# Minibinder variants against plasmid stabilization protein

Target, plasmid stabilization protein: MGKIRWTEKASNNLQAIHAYIAKDSKTYATRFIKSLIKATTKLEMMPRCGRIVPELESYKFREVIYQNYRIVYRIIEDTEDIEILAVVHGAREIKTAFRQEWEL

Starting binder: NREKRIRNKAEFLVLLLLKPGGDNSEAMIQAWIQTMNREVKKEAIKALKEKYKKAKGDDKKRITAIIEAIKLALRNQ

Predicted complex (target, then binder):
């Protein structure tokens, strides 16, 4: 059973989402982020439950959805650890977020 | 500016470290610490020390444990 790791990029995504929602309600923003994080915990037991990300043309990237946010992750083959790579909204953000990592 | 971005990131991560959504496991604490670069780790310790001053009882113990975990990560970086 692997453990969940968050990249600095994914952590920055969470901070930005929190800041965006917090303009309306700081309390709700905090609850939203914590619920989003909780939605990833099932990946420890079910690493392959997320679908393959169609925009990235790679079997390596999977996603789970929380409230229209796409939580993109990969499974580290050696350990079955889950690496959360990005939390984004919409298809264009996916292609932009992974363009450089995708090129080779 | 850069200093404000570092402070804001540290404060956000401290918020997650102290009251994550019902999961305060050591593994989750370590997962958040690993997202911090050196500057963010230092700011997080500063923010945690301020919260320690206002905390009581078991909260003080928890804050102390998190500070020590971040300090250990800084030494191993």
């Amino acid at each position: 059973m692997g453990k969940i790791r968050w990249t600095e990029k994914a952590s920055n995504n969470l901070q930005a989402i929190h800041a965006y929602i917090a303009k309306d309600s700081k309390t709700y923003a905090t609850r939203f982020i914590k619920s989003l994080i909780k939605a990833t915990t099932k990946l420890e037991m079910m690493p392959r439950c997320g679908r393959i990300v169609p925009e990235l043309e790679s079997y390596k990237f999977r996603e789970v959805i929380y409230q229209n946010y796409r939580i993109v992750y990969r499974i580290i083959e050696d350990t079955e650890d889950i690496e959360i790579l990005a939390v984004v909204h919409g298809a264009r953000e996916i292609k932009t977020a992974f363009r450089q990592e995708w090129e080779l | 500016n850069r200093e404000k971005r570092i402070r804001n990131k540290a404060e956000f991560l401290v918020l997650l470290l102290l009251k994550p959504g019902g999961d305060n496991s050591e593994a989750m604490i370590q997962a958040w610490i690993q997202t911090m670069n050196r500057e963010v780790k230092k700011e997080a310790i500063k923010a945690l020390k301020e919260k320690y001053k206002k905390a009581k009882g078991d909260d003080k113990k928890r804050i102390t444990a998190i500070i020590e975990a971040i300090k250990l990560a800084l030494r191993n970086q």

All structures and effects on binding were computed rather than measured, with each outcome reflecting how a predicted interface was judged.

## Round 1: F12D and Q34G

The predicted verdict on binder mutations F12D and Q34G was greatly reduced binding. F12, in helix 1, had rested against target L14, Q15, H18 and I33, while Q34, in helix 2, only grazed target R5 and W6. The variant could not be placed reliably, probably because a charged aspartate suited that largely nonpolar patch poorly, although glycine may also have weakened helix 2. The starting design remained the current lead.

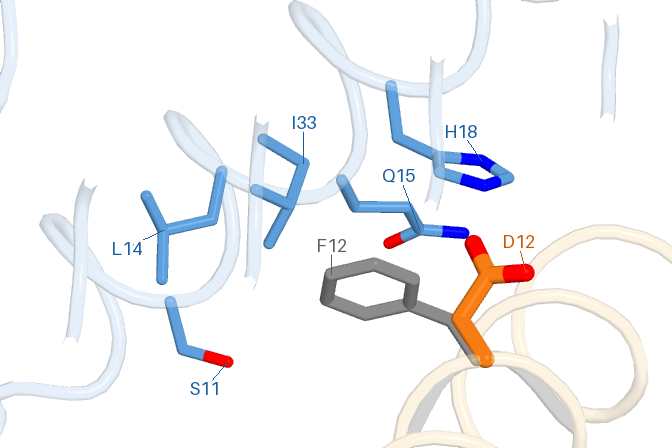
F12D overlaid on the earlier pose, with the old side chain gray, the new one orange, and target residues including L14, Q15, H18 and I33 blue. Only one of the repeated predictions is pictured each time, with dashes for its possible hydrogen bonds; a bond that most other predictions lack is treated as absent in the text.

## Round 2: A31V and Q34W

Against the current lead, the A31V/Q34W variant lost heavily on predicted affinity. Both helix 2 positions had been peripheral, with A31 brushing target I4 and Q34 brushing target R5 and W6. No dependable binding mode emerged. The larger side chains may have crowded this edge, but such light contacts explained little.

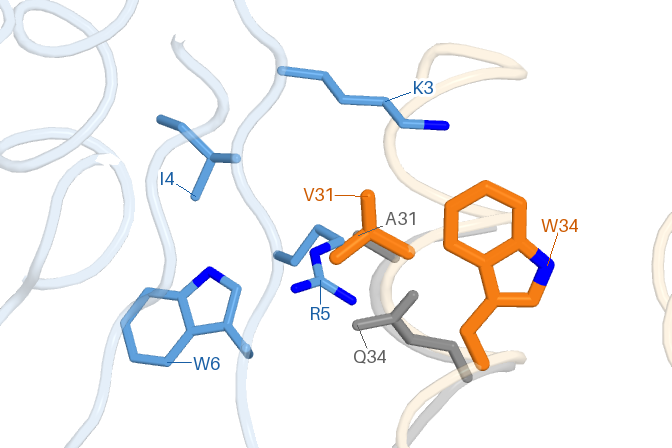
A31V and Q34W overlaid on the earlier pose beside target K3, I4, R5 and W6.

## Round 3: K19D and T35V

Introducing K19D and T35V gave a large improvement in predicted binding. In the binder loop, K19 had lain against target K34, whereas D19 met target T30 and formed a backbone hydrogen bond with K34. In helix 2, V35 kept threonine's contacts with target W6 and S11 and added L14 and I37.

The pose shifted: binder L16 moved from target I37 to T30 and I33, binder G21 gained a backbone hydrogen bond to target K34, and binder W32 left target W6 and L14. Relief of lysine-to-lysine repulsion and better nonpolar packing could both have contributed. Both mutations were carried forward.

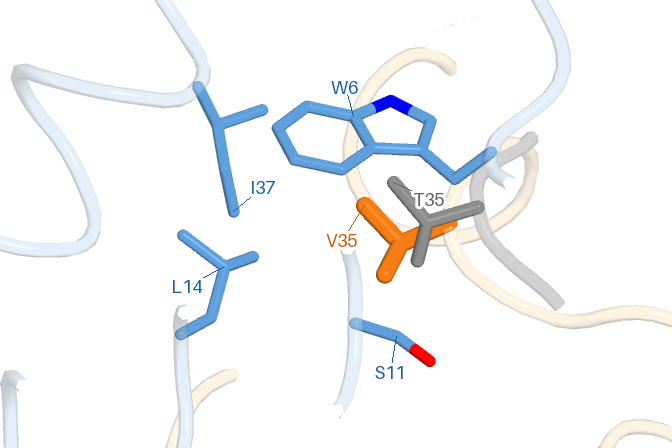
T35V among target W6, S11, L14 and I37, with the old binder overlaid on the new pose.

## Round 4: G21W and D23Y

In modelled binding, G21W with D23Y was a long step backward from the current lead. W21 leaned on target T30 and K34 but lacked glycine's backbone hydrogen bond. Y23 gave up aspartate's salt bridge to target K38 for a faint contact with T41, and the pose shifted. Aromatic bulk seemed a poor substitute for the loop's polar links.

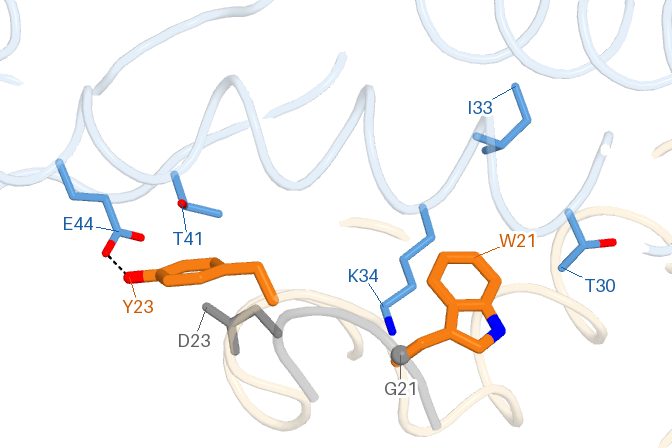
G21W and D23Y near target T30, K34 and T41, with the old binder overlaid on the new pose.

## Round 5: Q34F and V35W

The computed annotation for Q34F with V35W was affinity-reducing. Binder position 34 switched from target I4 to K3, while W35 retained target W6, S11 and L14 but lost I37. Binder L16 also slipped off target T30. Tryptophan may have been too large for this site, though its effect was not isolated.

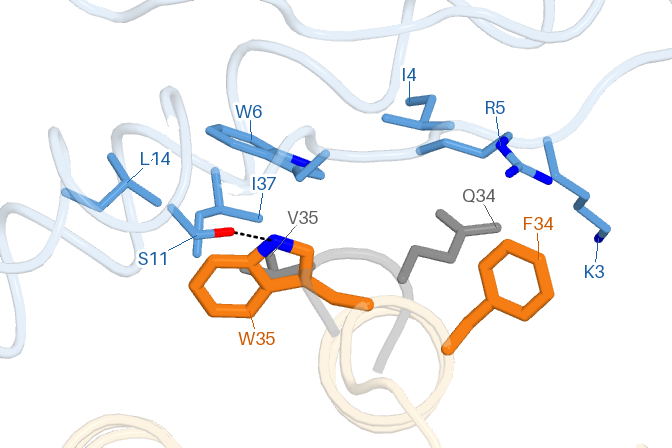
Q34F and V35W with target K3, I4, W6, S11, L14 and I37.

## Round 6: L16S

The verdict on L16S was sharply reduced predicted binding. This helix 1 leucine had nestled against target T30, I33 and K34, but serine only skimmed T30 and K34. New contacts elsewhere, including a salt bridge from binder K9 to target E8, did not compensate. The small polar side chain presumably left nonpolar surface uncovered.

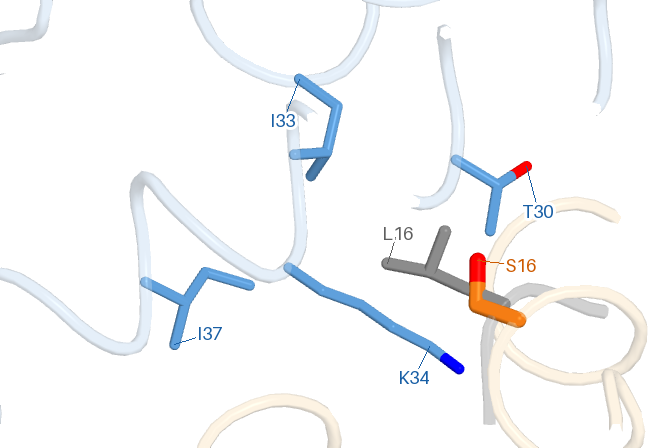
L16S facing target T30, I33, K34 and I37.

## Round 7: D19H and Q34F

The D19H/Q34F variant lost to the current lead by a wide margin on expected affinity. H19 touched target K34 without aspartate's backbone hydrogen bond or its contact with target T30. F34 left target I4 and found no stable partner. As the pose shifted, binder G21 also lost its bond to target K34, suggesting that the loop's hold had loosened.

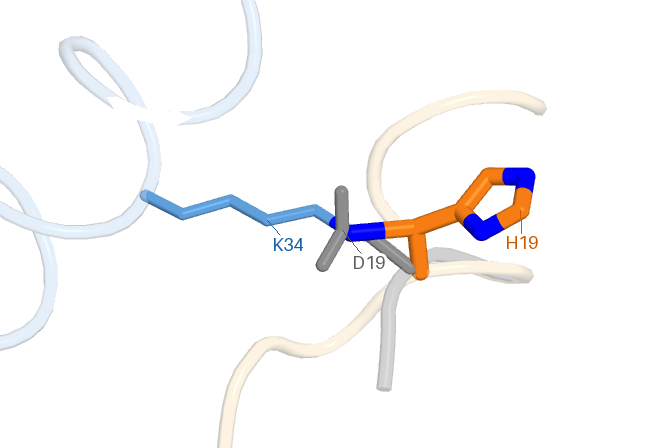
D19H beside target K34, with the old binder overlaid on the new pose.

## Round 8: V35L

Introducing V35L improved modelled binding. Leucine contacted target W6 and L14, whereas valine had also reached S11 and I37, so the local contacts alone did not explain the gain. Elsewhere, binder K9 formed a salt bridge with target E8 and binder D19 reached target R31, perhaps reflecting better seating. This variant became the current lead.

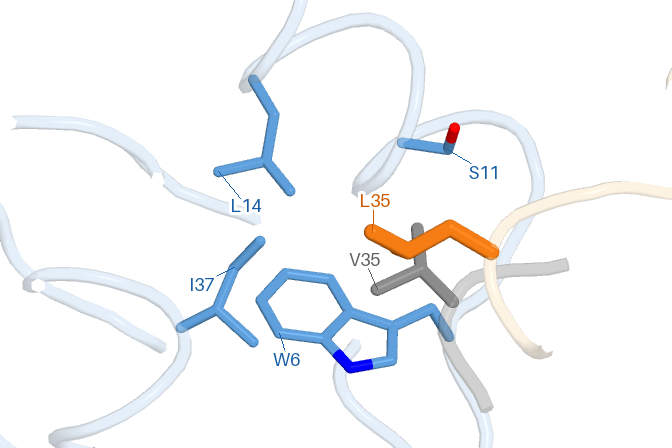
V35L among target W6, S11, L14 and I37.

## Round 9: L35I

For predicted binding, L35I was a major step backward. Isoleucine kept target W6 but exchanged L14 for I37. Helix 1 also suffered: binder K9, F12 and L15 lost their links to target E8, I33 and K26, respectively. Since the two side chains are isomers, branching near the backbone probably altered the fit in this particular design.

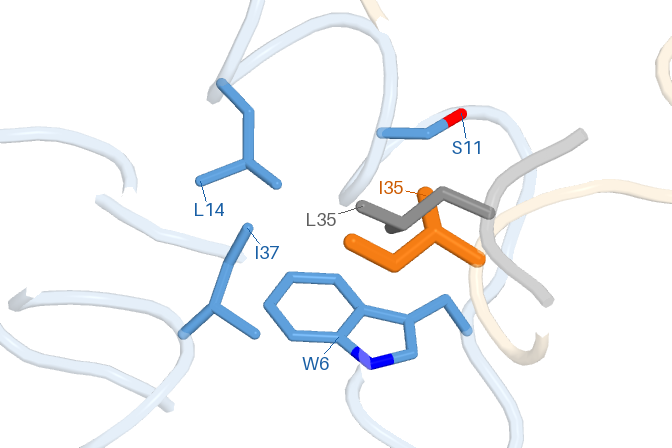
L35I with target W6, S11, L14 and I37.

## Round 10: W32I

W32I was annotated as roughly affinity-neutral in the prediction. The helix 2 tryptophan had lain across target K34 and I37, which isoleucine scarcely reached. Binder D23 and M28 gained contacts with target K34, possibly offsetting this and losses at binder K9 and F12. The current lead kept W32.

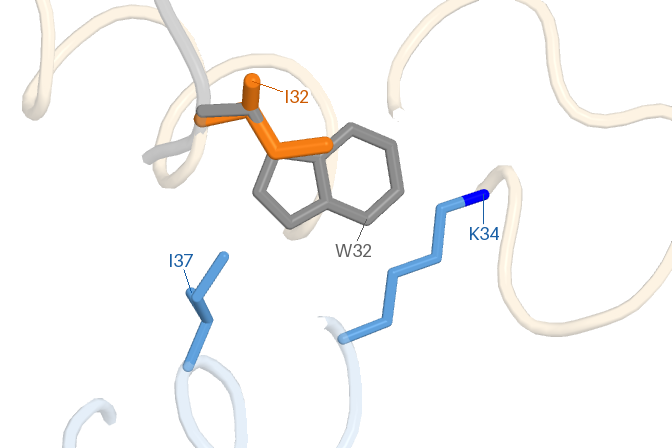
W32I beside target K34 and I37.

## Round 11: F12M and M28A

The computed verdict on F12M with M28A was improved binding. M12 held the same target partners as phenylalanine: L14, Q15, H18 and I33. In helix 2, A28 gave up methionine's contacts with target I37 and K38. Binder N8 gained target Q15 and binder L35 gained target S11, while the salt bridge to target E8 disappeared. A flexible residue at 12 or less bulk at 28 may have let the helices settle. Both mutations were carried forward.

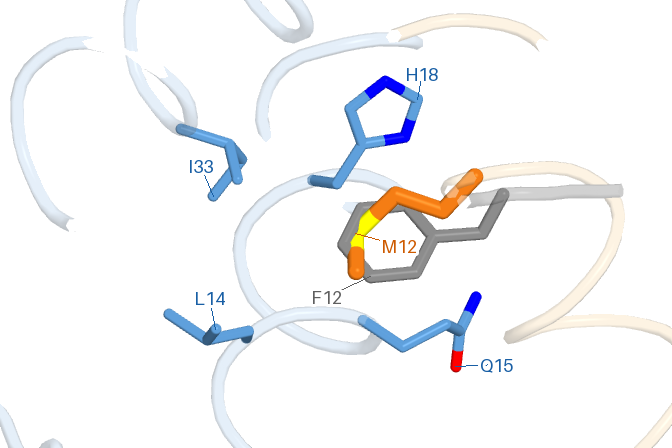
F12M against target L14, Q15, H18 and I33.

## Round 12: M12R and D23G

Against the current lead, M12R/D23G lost badly on predicted affinity, and its placement was uncertain. Arginine put a charge where methionine had covered target L14 and I33, while glycine removed the carboxylate that had paired with target K38. Either could have been responsible.

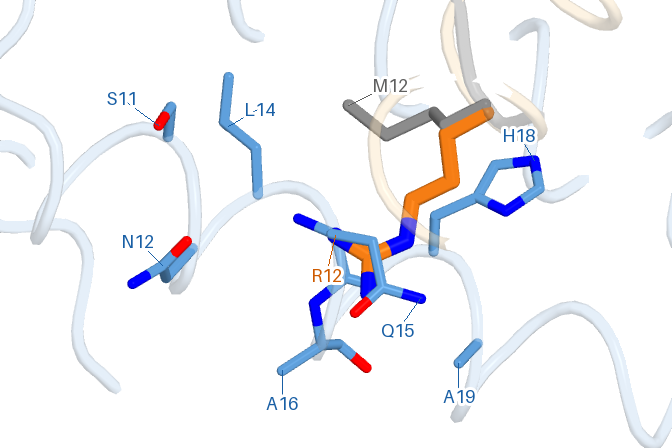
M12R overlaid on the earlier pose near target L14, Q15 and H18.

## Round 13: N8R and M12F

Introducing N8R and M12F brought a decline in expected binding. In helix 1, R8 made only glancing contact with target Q15, which asparagine had rested against. F12 kept methionine's partners. Binder K9 lost its hydrogen bond to target S11 but regained target E8. The result was compatible with a preference for methionine at 12, without isolating it.

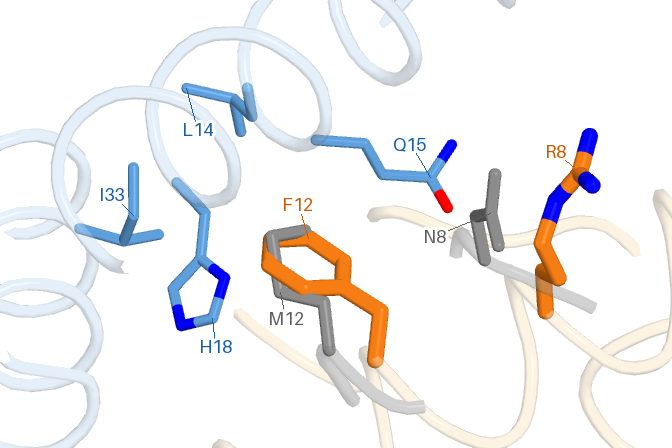
N8R and M12F with target L14, Q15, H18 and I33.

## Round 14: N8T and L16S

In computed binding, N8T with L16S fell far behind the current lead. N8 had contacted target Q15, and L16 had covered target T30 and I33 while making a backbone hydrogen bond with K34. The variant had no trustworthy placement. Given round 6, losing the leucine was the likelier cause.

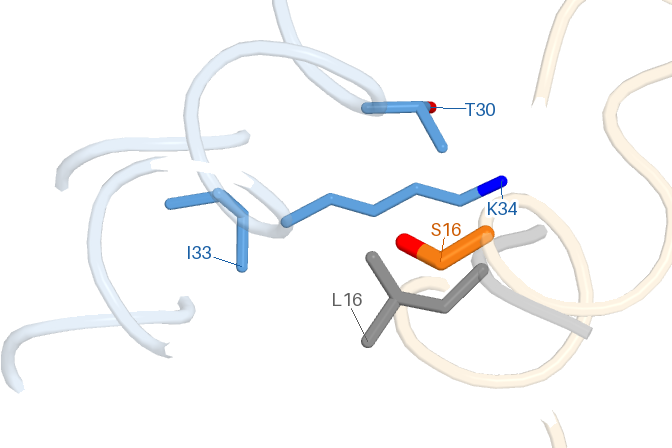
L16S overlaid on the earlier pose beside target T30, I33 and K34.

## Round 15: G22Q and L35I

The predicted annotation for G22Q with L35I was about affinity-neutral. Loop position 22 stayed marginal, brushing target R31 and now also K34 and S35, while binder G21 lost its backbone hydrogen bond. I35 preserved leucine's contacts with target W6, S11, L14 and I37. The contrast with round 9 suggested that isoleucine's cost depended on the rest of the binder. Neither mutation was kept.

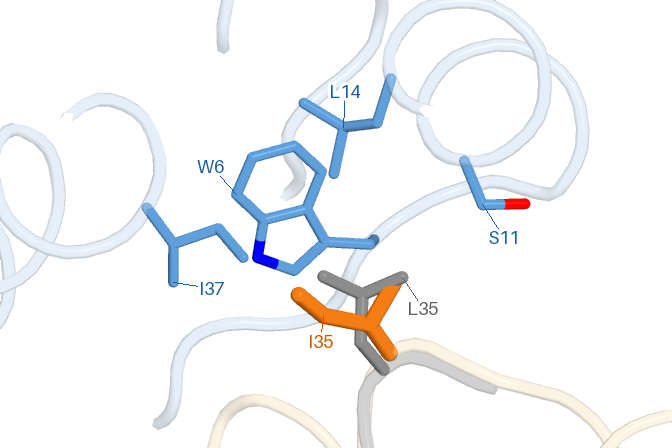
L35I among target W6, S11, L14 and I37.

## Round 16: R2M and D19F

The verdict on R2M with D19F was much weaker predicted binding. Position 2, in helix 1, made no lasting target contact with either side chain. D19 had touched target T30 and formed salt bridges with R31 and K34. F19 instead met target I4, I37 and T41 in a different pose, most plausibly because the loop had lost that charge pairing.

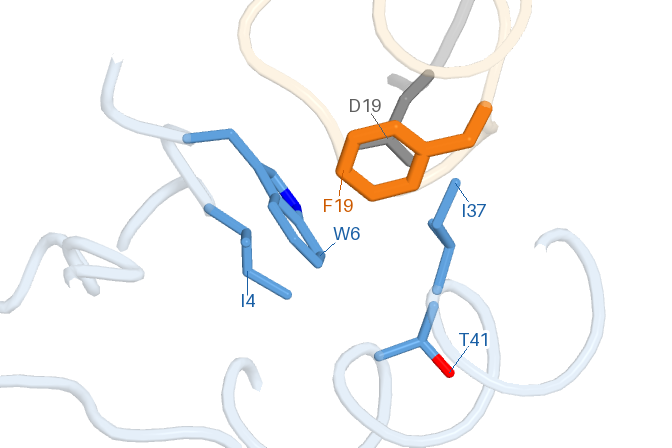
D19F near target I4, W6, I37 and T41, with the old binder overlaid on the new pose.

## The top-ranked design

The round 11 variant ranked best, far above the start in predicted binding and with a confidently modelled interface. It carried F12M, K19D, M28A and T35L.

Final binder: NREKRIRNKAEMLVLLLLDPGGDNSEAAIQAWIQLMNREVKKEAIKALKEKYKKAKGDDKKRITAIIEAIKLALRNQ

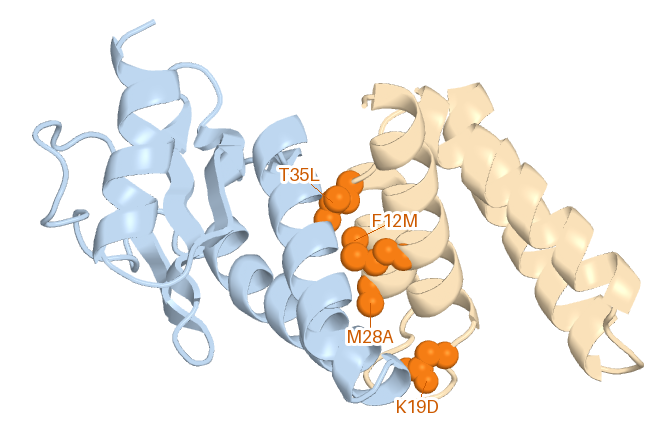
The whole final complex, with the target pale blue, the binder pale orange and side chains that differ from the start as orange spheres.

## What this target wants from a binder

The predictions favored nonpolar side chains at binder positions 12, 16 and 35. Methionine or phenylalanine at 12 covered target L14, Q15, H18 and I33, and leucine at 16 covered target T30 and I33. Leucine at 35 suited target W6, S11, L14 and I37, beating valine, while isoleucine was tolerated only in one setting. Nearby, binder K9 hydrogen-bonded to target S11 and N12, though it was never varied.

In the loop, the favored design matched the target's positive charges: binder D19 paired with target R31 and K34, binder D23 paired with target K38, and binder G21 made a backbone hydrogen bond with target K34. Binder position 32 tolerated isoleucine, and 28 needed no direct contact.

The predictions argued most directly against serine at binder position 16. Paired mutations also suggested avoiding charge at 12, tryptophan at 35, aromatic bulk at 21 and loss of either loop aspartate. Every variant that replaced binder Q34 ranked lower too, always alongside another mutation.